Mutations in a minibinder against a B30.2/SPRY domain-containing protein

The target was a B30.2/SPRY domain-containing protein from Clupeocephala.

Target sequence: MYYLINCVLSSSDSCPLTLDPNTVNKNLLLSEENRVIEYNREELTYPDHPDRFEGFPQALCRERVCGRCYWEVEWSGWVGISVSYKSISRKVWGKECEFGCNDQSWSLYCSDSSCSFWHNNKQTKLPVVSSSSRIGVYVDHSAGTLSFYSVSDTMTLIHSVHTAFTQPLYAGFWASKFFTGLILT

Starting binder sequence: DSEEEEEAFKKKILEIIDKLMKAAGKIFNALIKEAKKNGEDPKKLEKLKKKVRQFFVDLRLIFKQ

All structures were computed, and every effect on binding is a prediction drawn from them rather than a measurement.

The first candidate carried R53Y in the binder's second helix, where Arg53 formed a salt bridge with target Glu43, hydrogen-bonded to the Glu54 backbone and lay against Gly55 and Trp93. The predicted complex was about as tight as with the template (the best design so far, here the starting binder). Tyr53 gave up the polar bonds but packed against target Glu54, Gly55 and Trp93, which may have compensated. The mutation was not kept.

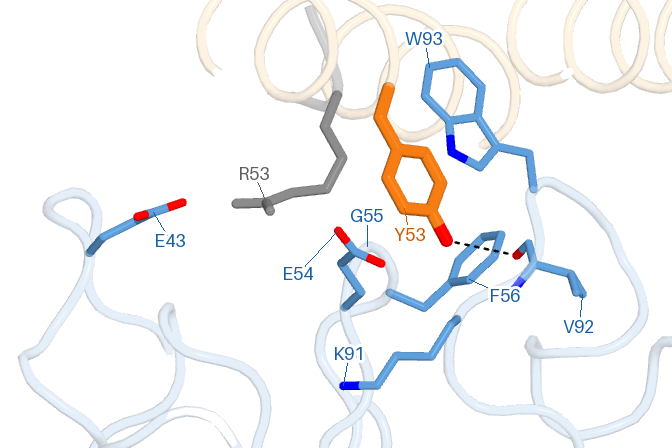
R53Y near target Glu43, Glu54, Gly55 and Trp93, with the old side chain gray, the new one orange and target residues blue. In every panel, a dashed line is a polar contact in that particular model; some don't hold up in repeat predictions, and the text doesn't count them.

E7A replaced a first-helix glutamate that formed a salt bridge with target Lys125. This binder was expected to bind about as avidly as the template, which stayed unchanged. Ala7 made no lasting contact with the target, suggesting that the salt bridge contributed little.

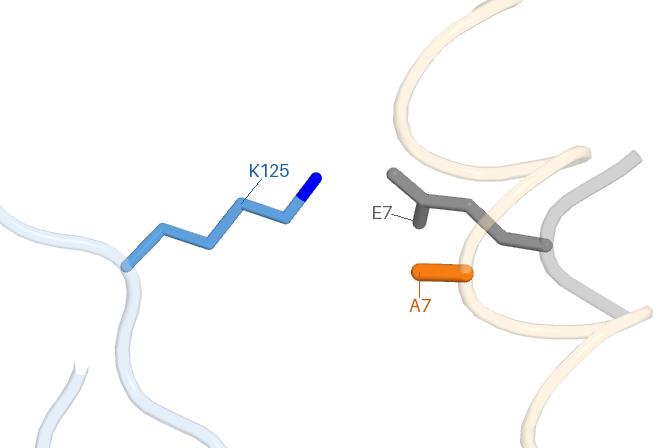
E7A beside target Lys125.

Q65Y altered the binder's C-terminal residue, which rested against target Trp78. Bearing this mutation, the binder was predicted to bind less strongly and was set aside. Tyr65 reached target Tyr109 as well as Trp78, but binder Asp18 lost its packing and backbone hydrogen bond with target Lys95. The ring may have disturbed how the binder sat.

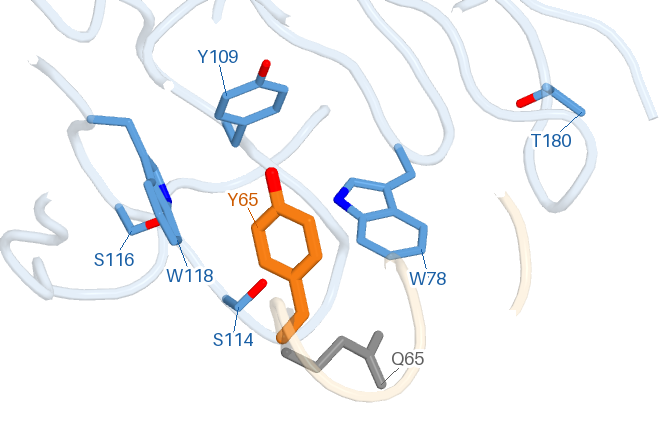
Q65Y with target Trp78, Tyr109, Ser114 and Trp118.

G25F added a ring to the first helix, where Gly25 only grazed target Trp93. The modelled complex was of much the same tightness, and the template was retained. Phe25 lay against target Lys91, Val92 and Trp93, while binder Asp18 parted from target Lys95. There appeared to be room for a large side chain, although nonpolar bulk brought no net gain.

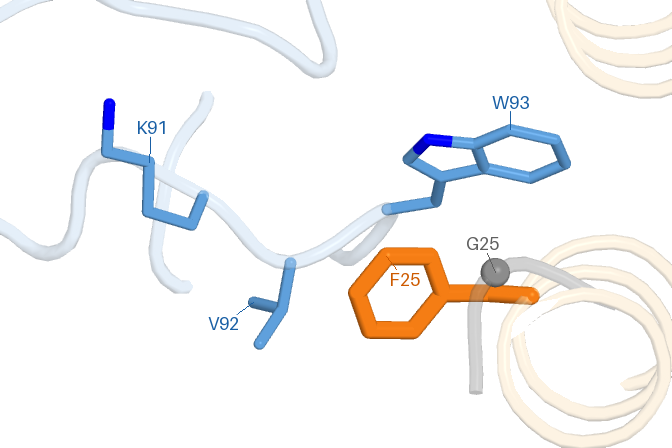
G25F next to target Lys91, Val92 and Trp93.

K64A shortened a second-helix lysine that paired with target Glu98 and leaned on Trp118. The binder with K64A was expected to bind far less avidly than the template and was dropped. It could not be placed reliably on the target, so its contacts were unknown. Lysine probably anchored this end of the helix, offering a charge to the carboxylate and a hydrocarbon stem to the indole.

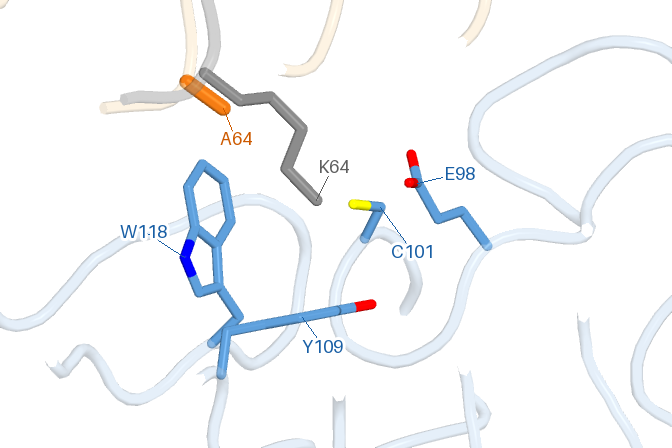
K64A with target Glu98, Cys101, Tyr109 and Trp118.

K22M changed a first-helix lysine that lay along target Val92 and Gly94 and formed a salt bridge with Glu96. With this mutation, predicted binding strength was essentially unchanged, and the template stood. Met22 only brushed target Trp93 and Glu96. New contacts, from binder Val52 to target Trp93 and from binder Arg53 to the target Lys91 backbone, may have offset the loss.

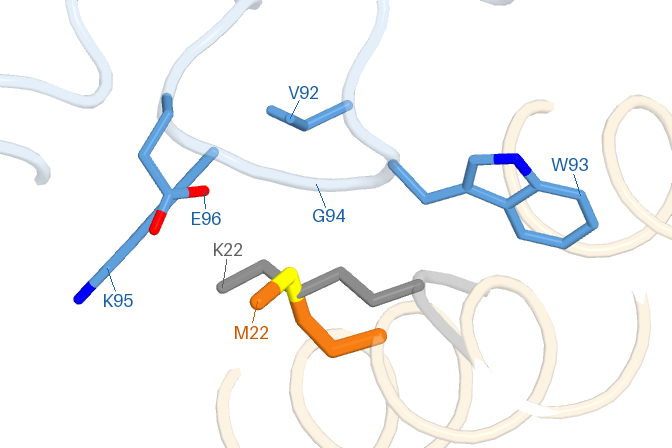
K22M alongside target residues Val92 through Glu96.

L61W enlarged a second-helix leucine that sat against target Trp78 and Trp174. The complex was predicted to be far tighter, and this candidate became the template. Trp61 kept both partners and extended to target Tyr109 and Ser111, suggesting that the broad indole filled this aromatic patch more completely than leucine. Binder Val57 also met target Pro57, and binder Gln65 left target Trp78 to hydrogen-bond with Ser114. Binder Arg53 lost its bond to the target Glu54 backbone.

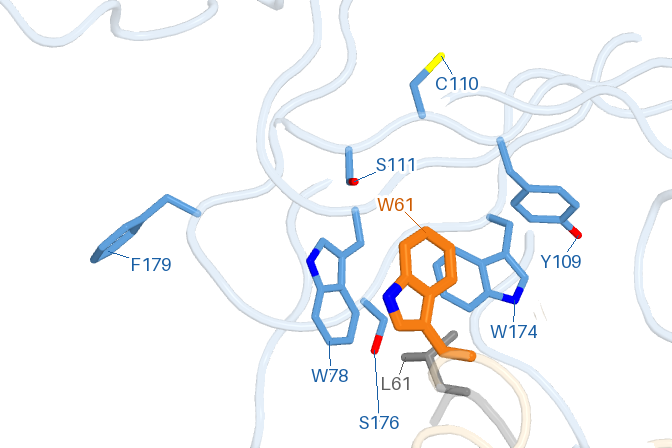
L61W among target Trp78, Tyr109, Ser111 and Trp174.

R53F was made on this template, in which Arg53 hydrogen-bonded to target Asn27 and touched Gly55 and Trp93. The binder was expected to bind far less avidly, and arginine was retained. Phe53 contacted target Gly55, Phe56 and Trp93 but could not form the hydrogen bond, and binder Asp18 separated from target Lys95. Since tyrosine had been tolerated, the site may prefer some polarity, although the two rings were tested on different templates.

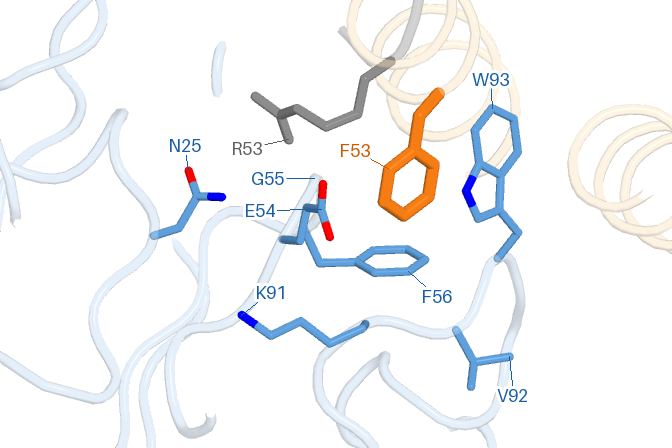
R53F with target Glu54, Gly55, Phe56 and Trp93.

M21R introduced a charge in the first helix, where Met21 nestled against target Phe56 and Trp93. Bearing M21R, the binder was predicted to bind much less strongly and was discarded. No dependable bound arrangement emerged. A plausible cause was the cost of stripping water from a charged group to fit it into a hydrophobic contact.

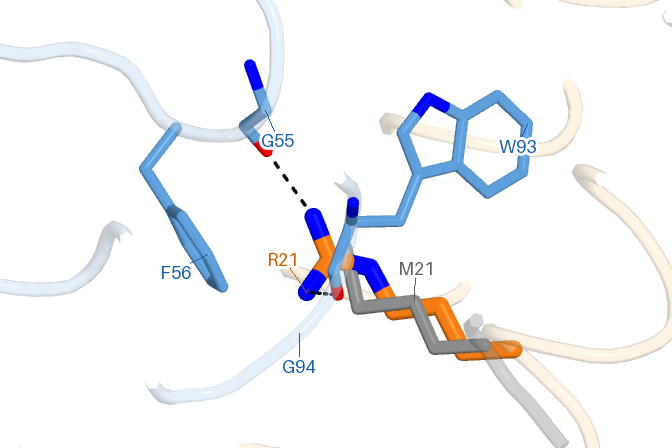
M21R near target Gly55, Phe56, Trp93 and Gly94.

D18W+R53M+Q54I+D58Q changed both helices. In the template, Asp18 touched target Lys95 and bonded to its backbone, close to the similarly charged Glu96. Binder Arg53 and Gln54 hydrogen-bonded to target Asn27 and Tyr39, respectively, and binder Asp58 paired with target Lys177. The computed complex was far looser than with the template, and none of the mutations was kept. The binder shifted, placing Trp18 against target Phe56, Gly94 and Lys95, Met53 and Ile54 against target Trp93, and Gln58 against target Phe179. Binder Met21 came away from target Phe56. The lost polar bonds may have held the helices in register, but no single mutation could be blamed.

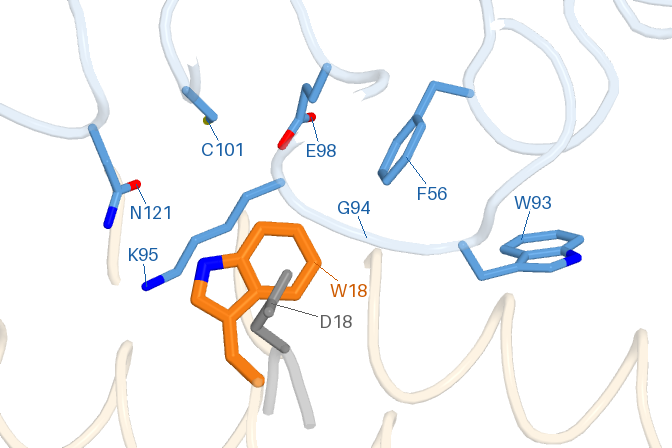
D18W with target Phe56, Trp93, Gly94 and Lys95.

K22L replaced Lys22, which now shared a backbone hydrogen bond with target Trp93 besides contacting Val92, Gly94 and Glu96. This binder was expected to bind less avidly than the template and was not carried forward. Leu22 merely skimmed target Val92 and Trp93, and binder Asp18 lost hold of target Lys95. Because methionine had been tolerated on the earlier template, lost charge was an incomplete explanation; branched leucine may have followed the target loop less readily than an unbranched chain.

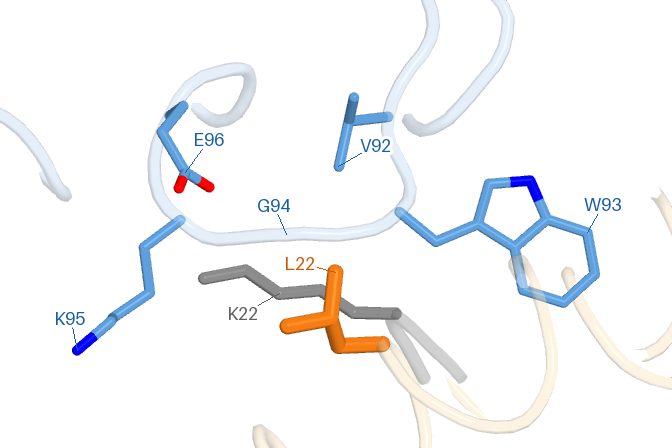
K22L beside target Val92, Trp93, Gly94 and Glu96.

K10R altered a first-helix lysine lying near the like charge of target Lys125. With arginine there, the binder was predicted to bind with similar strength, so the template remained. Arg10 gained a hydrogen bond to target Gln123, but it stayed close to Lys125, whose salt bridge with binder Glu7 was lost. These effects were probably small or cancelled out.

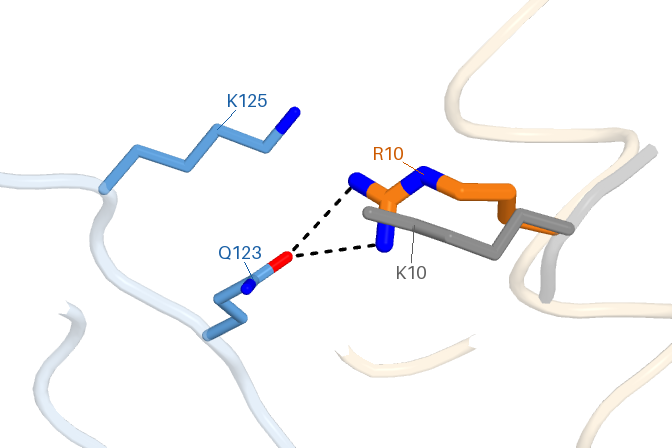
K10R near target Gln123 and Lys125.

M21F placed a ring where the binder's methionine met target Phe56 and Trp93. The complex was predicted to be far looser than with the template, and Met21 was retained. Phe21 touched the same residues. Binder Asp18 lost target Lys95, but that had also happened in neutral candidates, so the contacts did not explain the size of the drop. Together with M21R, the result suggested a need for a side chain both nonpolar and flexible.

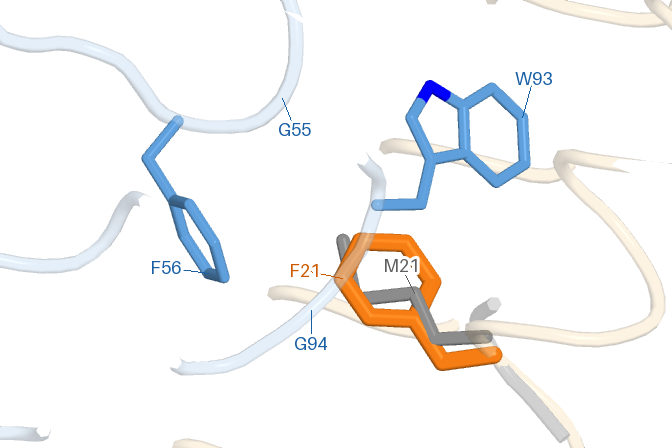
M21F with target Phe56 and Trp93.

R60N shortened a second-helix arginine that lay on target Phe56 and formed a salt bridge with Glu98. The binder was expected to bind about as avidly as the template, and the mutation was not adopted. Asn60 hydrogen-bonded to target Glu98. A neutral polar contact may have sufficed because binder Lys64 still supplied a countercharge.

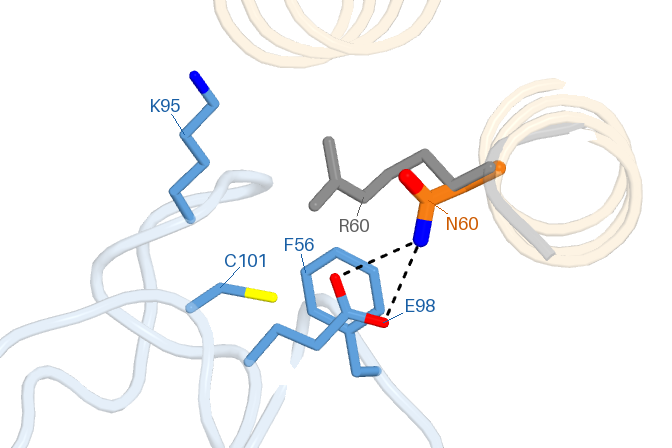
R60N near target Phe56, Lys95, Glu98 and Cys101.

G25Q put a polar side chain on the binder glycine at the edge of target Trp93. Bearing G25Q, the binder was predicted to bind more strongly and became the template. Gln25 hydrogen-bonded to the backbone of target Lys91 and Trp93 and packed against Val92 and Trp93, although binder Ala24 lost its contact with that tryptophan. Since phenylalanine had added packing here without benefit, the amide's bonds to the loop were the likely source of the gain.

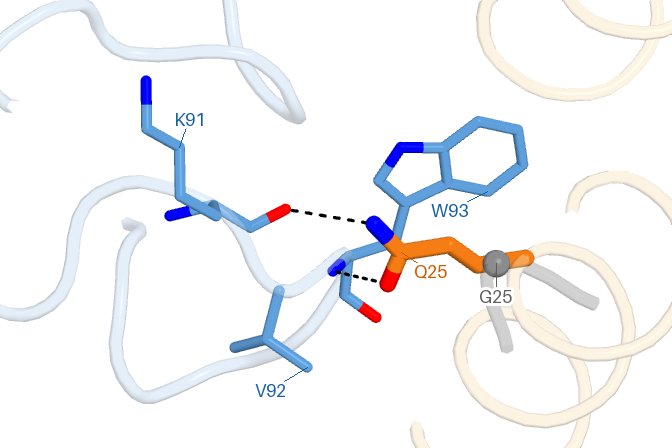
G25Q next to target Lys91, Val92 and Trp93.

I13M+F28L+K50N+D58F again spanned both helices. Binder Ile13 and Phe28 had no persistent target contacts, Lys50 lay against target Glu43 in a salt bridge, and Asp58 now only grazed target Ser176 and Phe179. The predicted complex was tighter than with the template, and all four mutations were kept. Met13 still made no lasting contact, while Leu28 reached target Trp93. Asn50 stayed against target Glu43 and hydrogen-bonded to Asn27, Phe58 settled on target Trp78 and Phe178, and binder Gln54 gained a bond to the target Arg41 backbone. Wider coverage of the target's aromatic residues may have helped, but the individual contributions could not be separated.

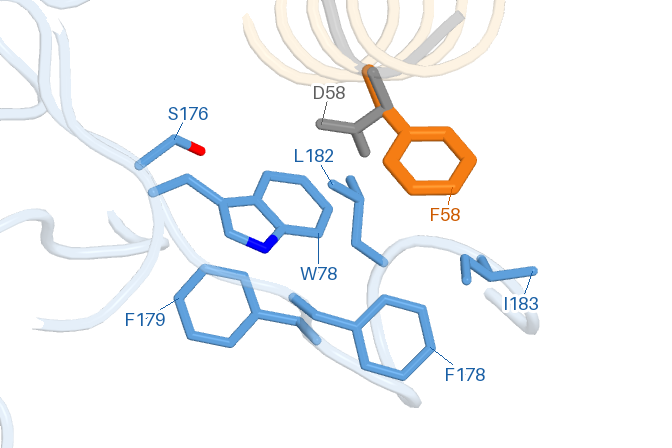
D58F among target Trp78, Ser176, Phe178 and Phe179.

The best design overall carried I13M+G25Q+F28L+K50N+D58F+L61W. Its interface was modelled with confidence, and it was predicted to bind far more strongly than the starting binder.

Final binder sequence: DSEEEEEAFKKKMLEIIDKLMKAAQKILNALIKEAKKNGEDPKKLEKLKNKVRQFFVFLRWIFKQ

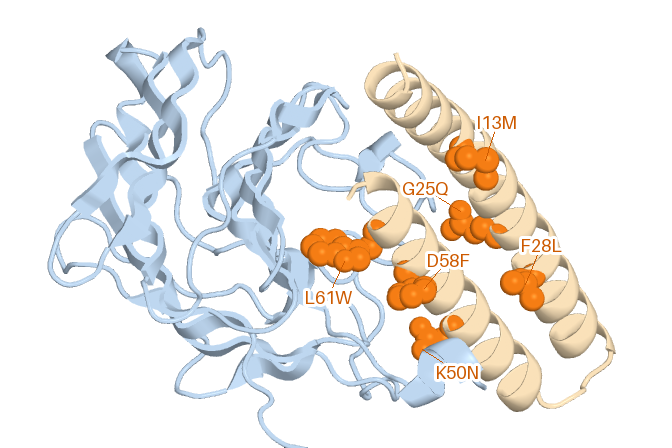
The whole final complex, with the target pale blue, the binder pale orange and side chains that differ from the start as orange spheres.

Overall, the predictions favored a binder that covered two aromatic regions of the target. At target Trp78, Tyr109 and Trp174, they favored tryptophan at binder position 61, the largest gain from a single mutation. At target Phe56 and Trp93, they favored a flexible, nonpolar methionine at 21 and a glutamine at 25 to bond with the loop backbone. They also favored keeping Lys64 against target Glu98 and Trp118, a hydrogen-bonding residue such as arginine at 53, and a long, unbranched side chain at 22. Binder Leu28, Asn50 and Phe58 were supported only as a group with Met13, while positions 7, 10 and 60 tolerated the mutations tried. The changes to avoid, on these predictions, were arginine or phenylalanine at 21, leucine at 22, phenylalanine at 53, alanine at 64, tyrosine at 65, and wholesale replacement of the polar contacts at 18, 53, 54 and 58.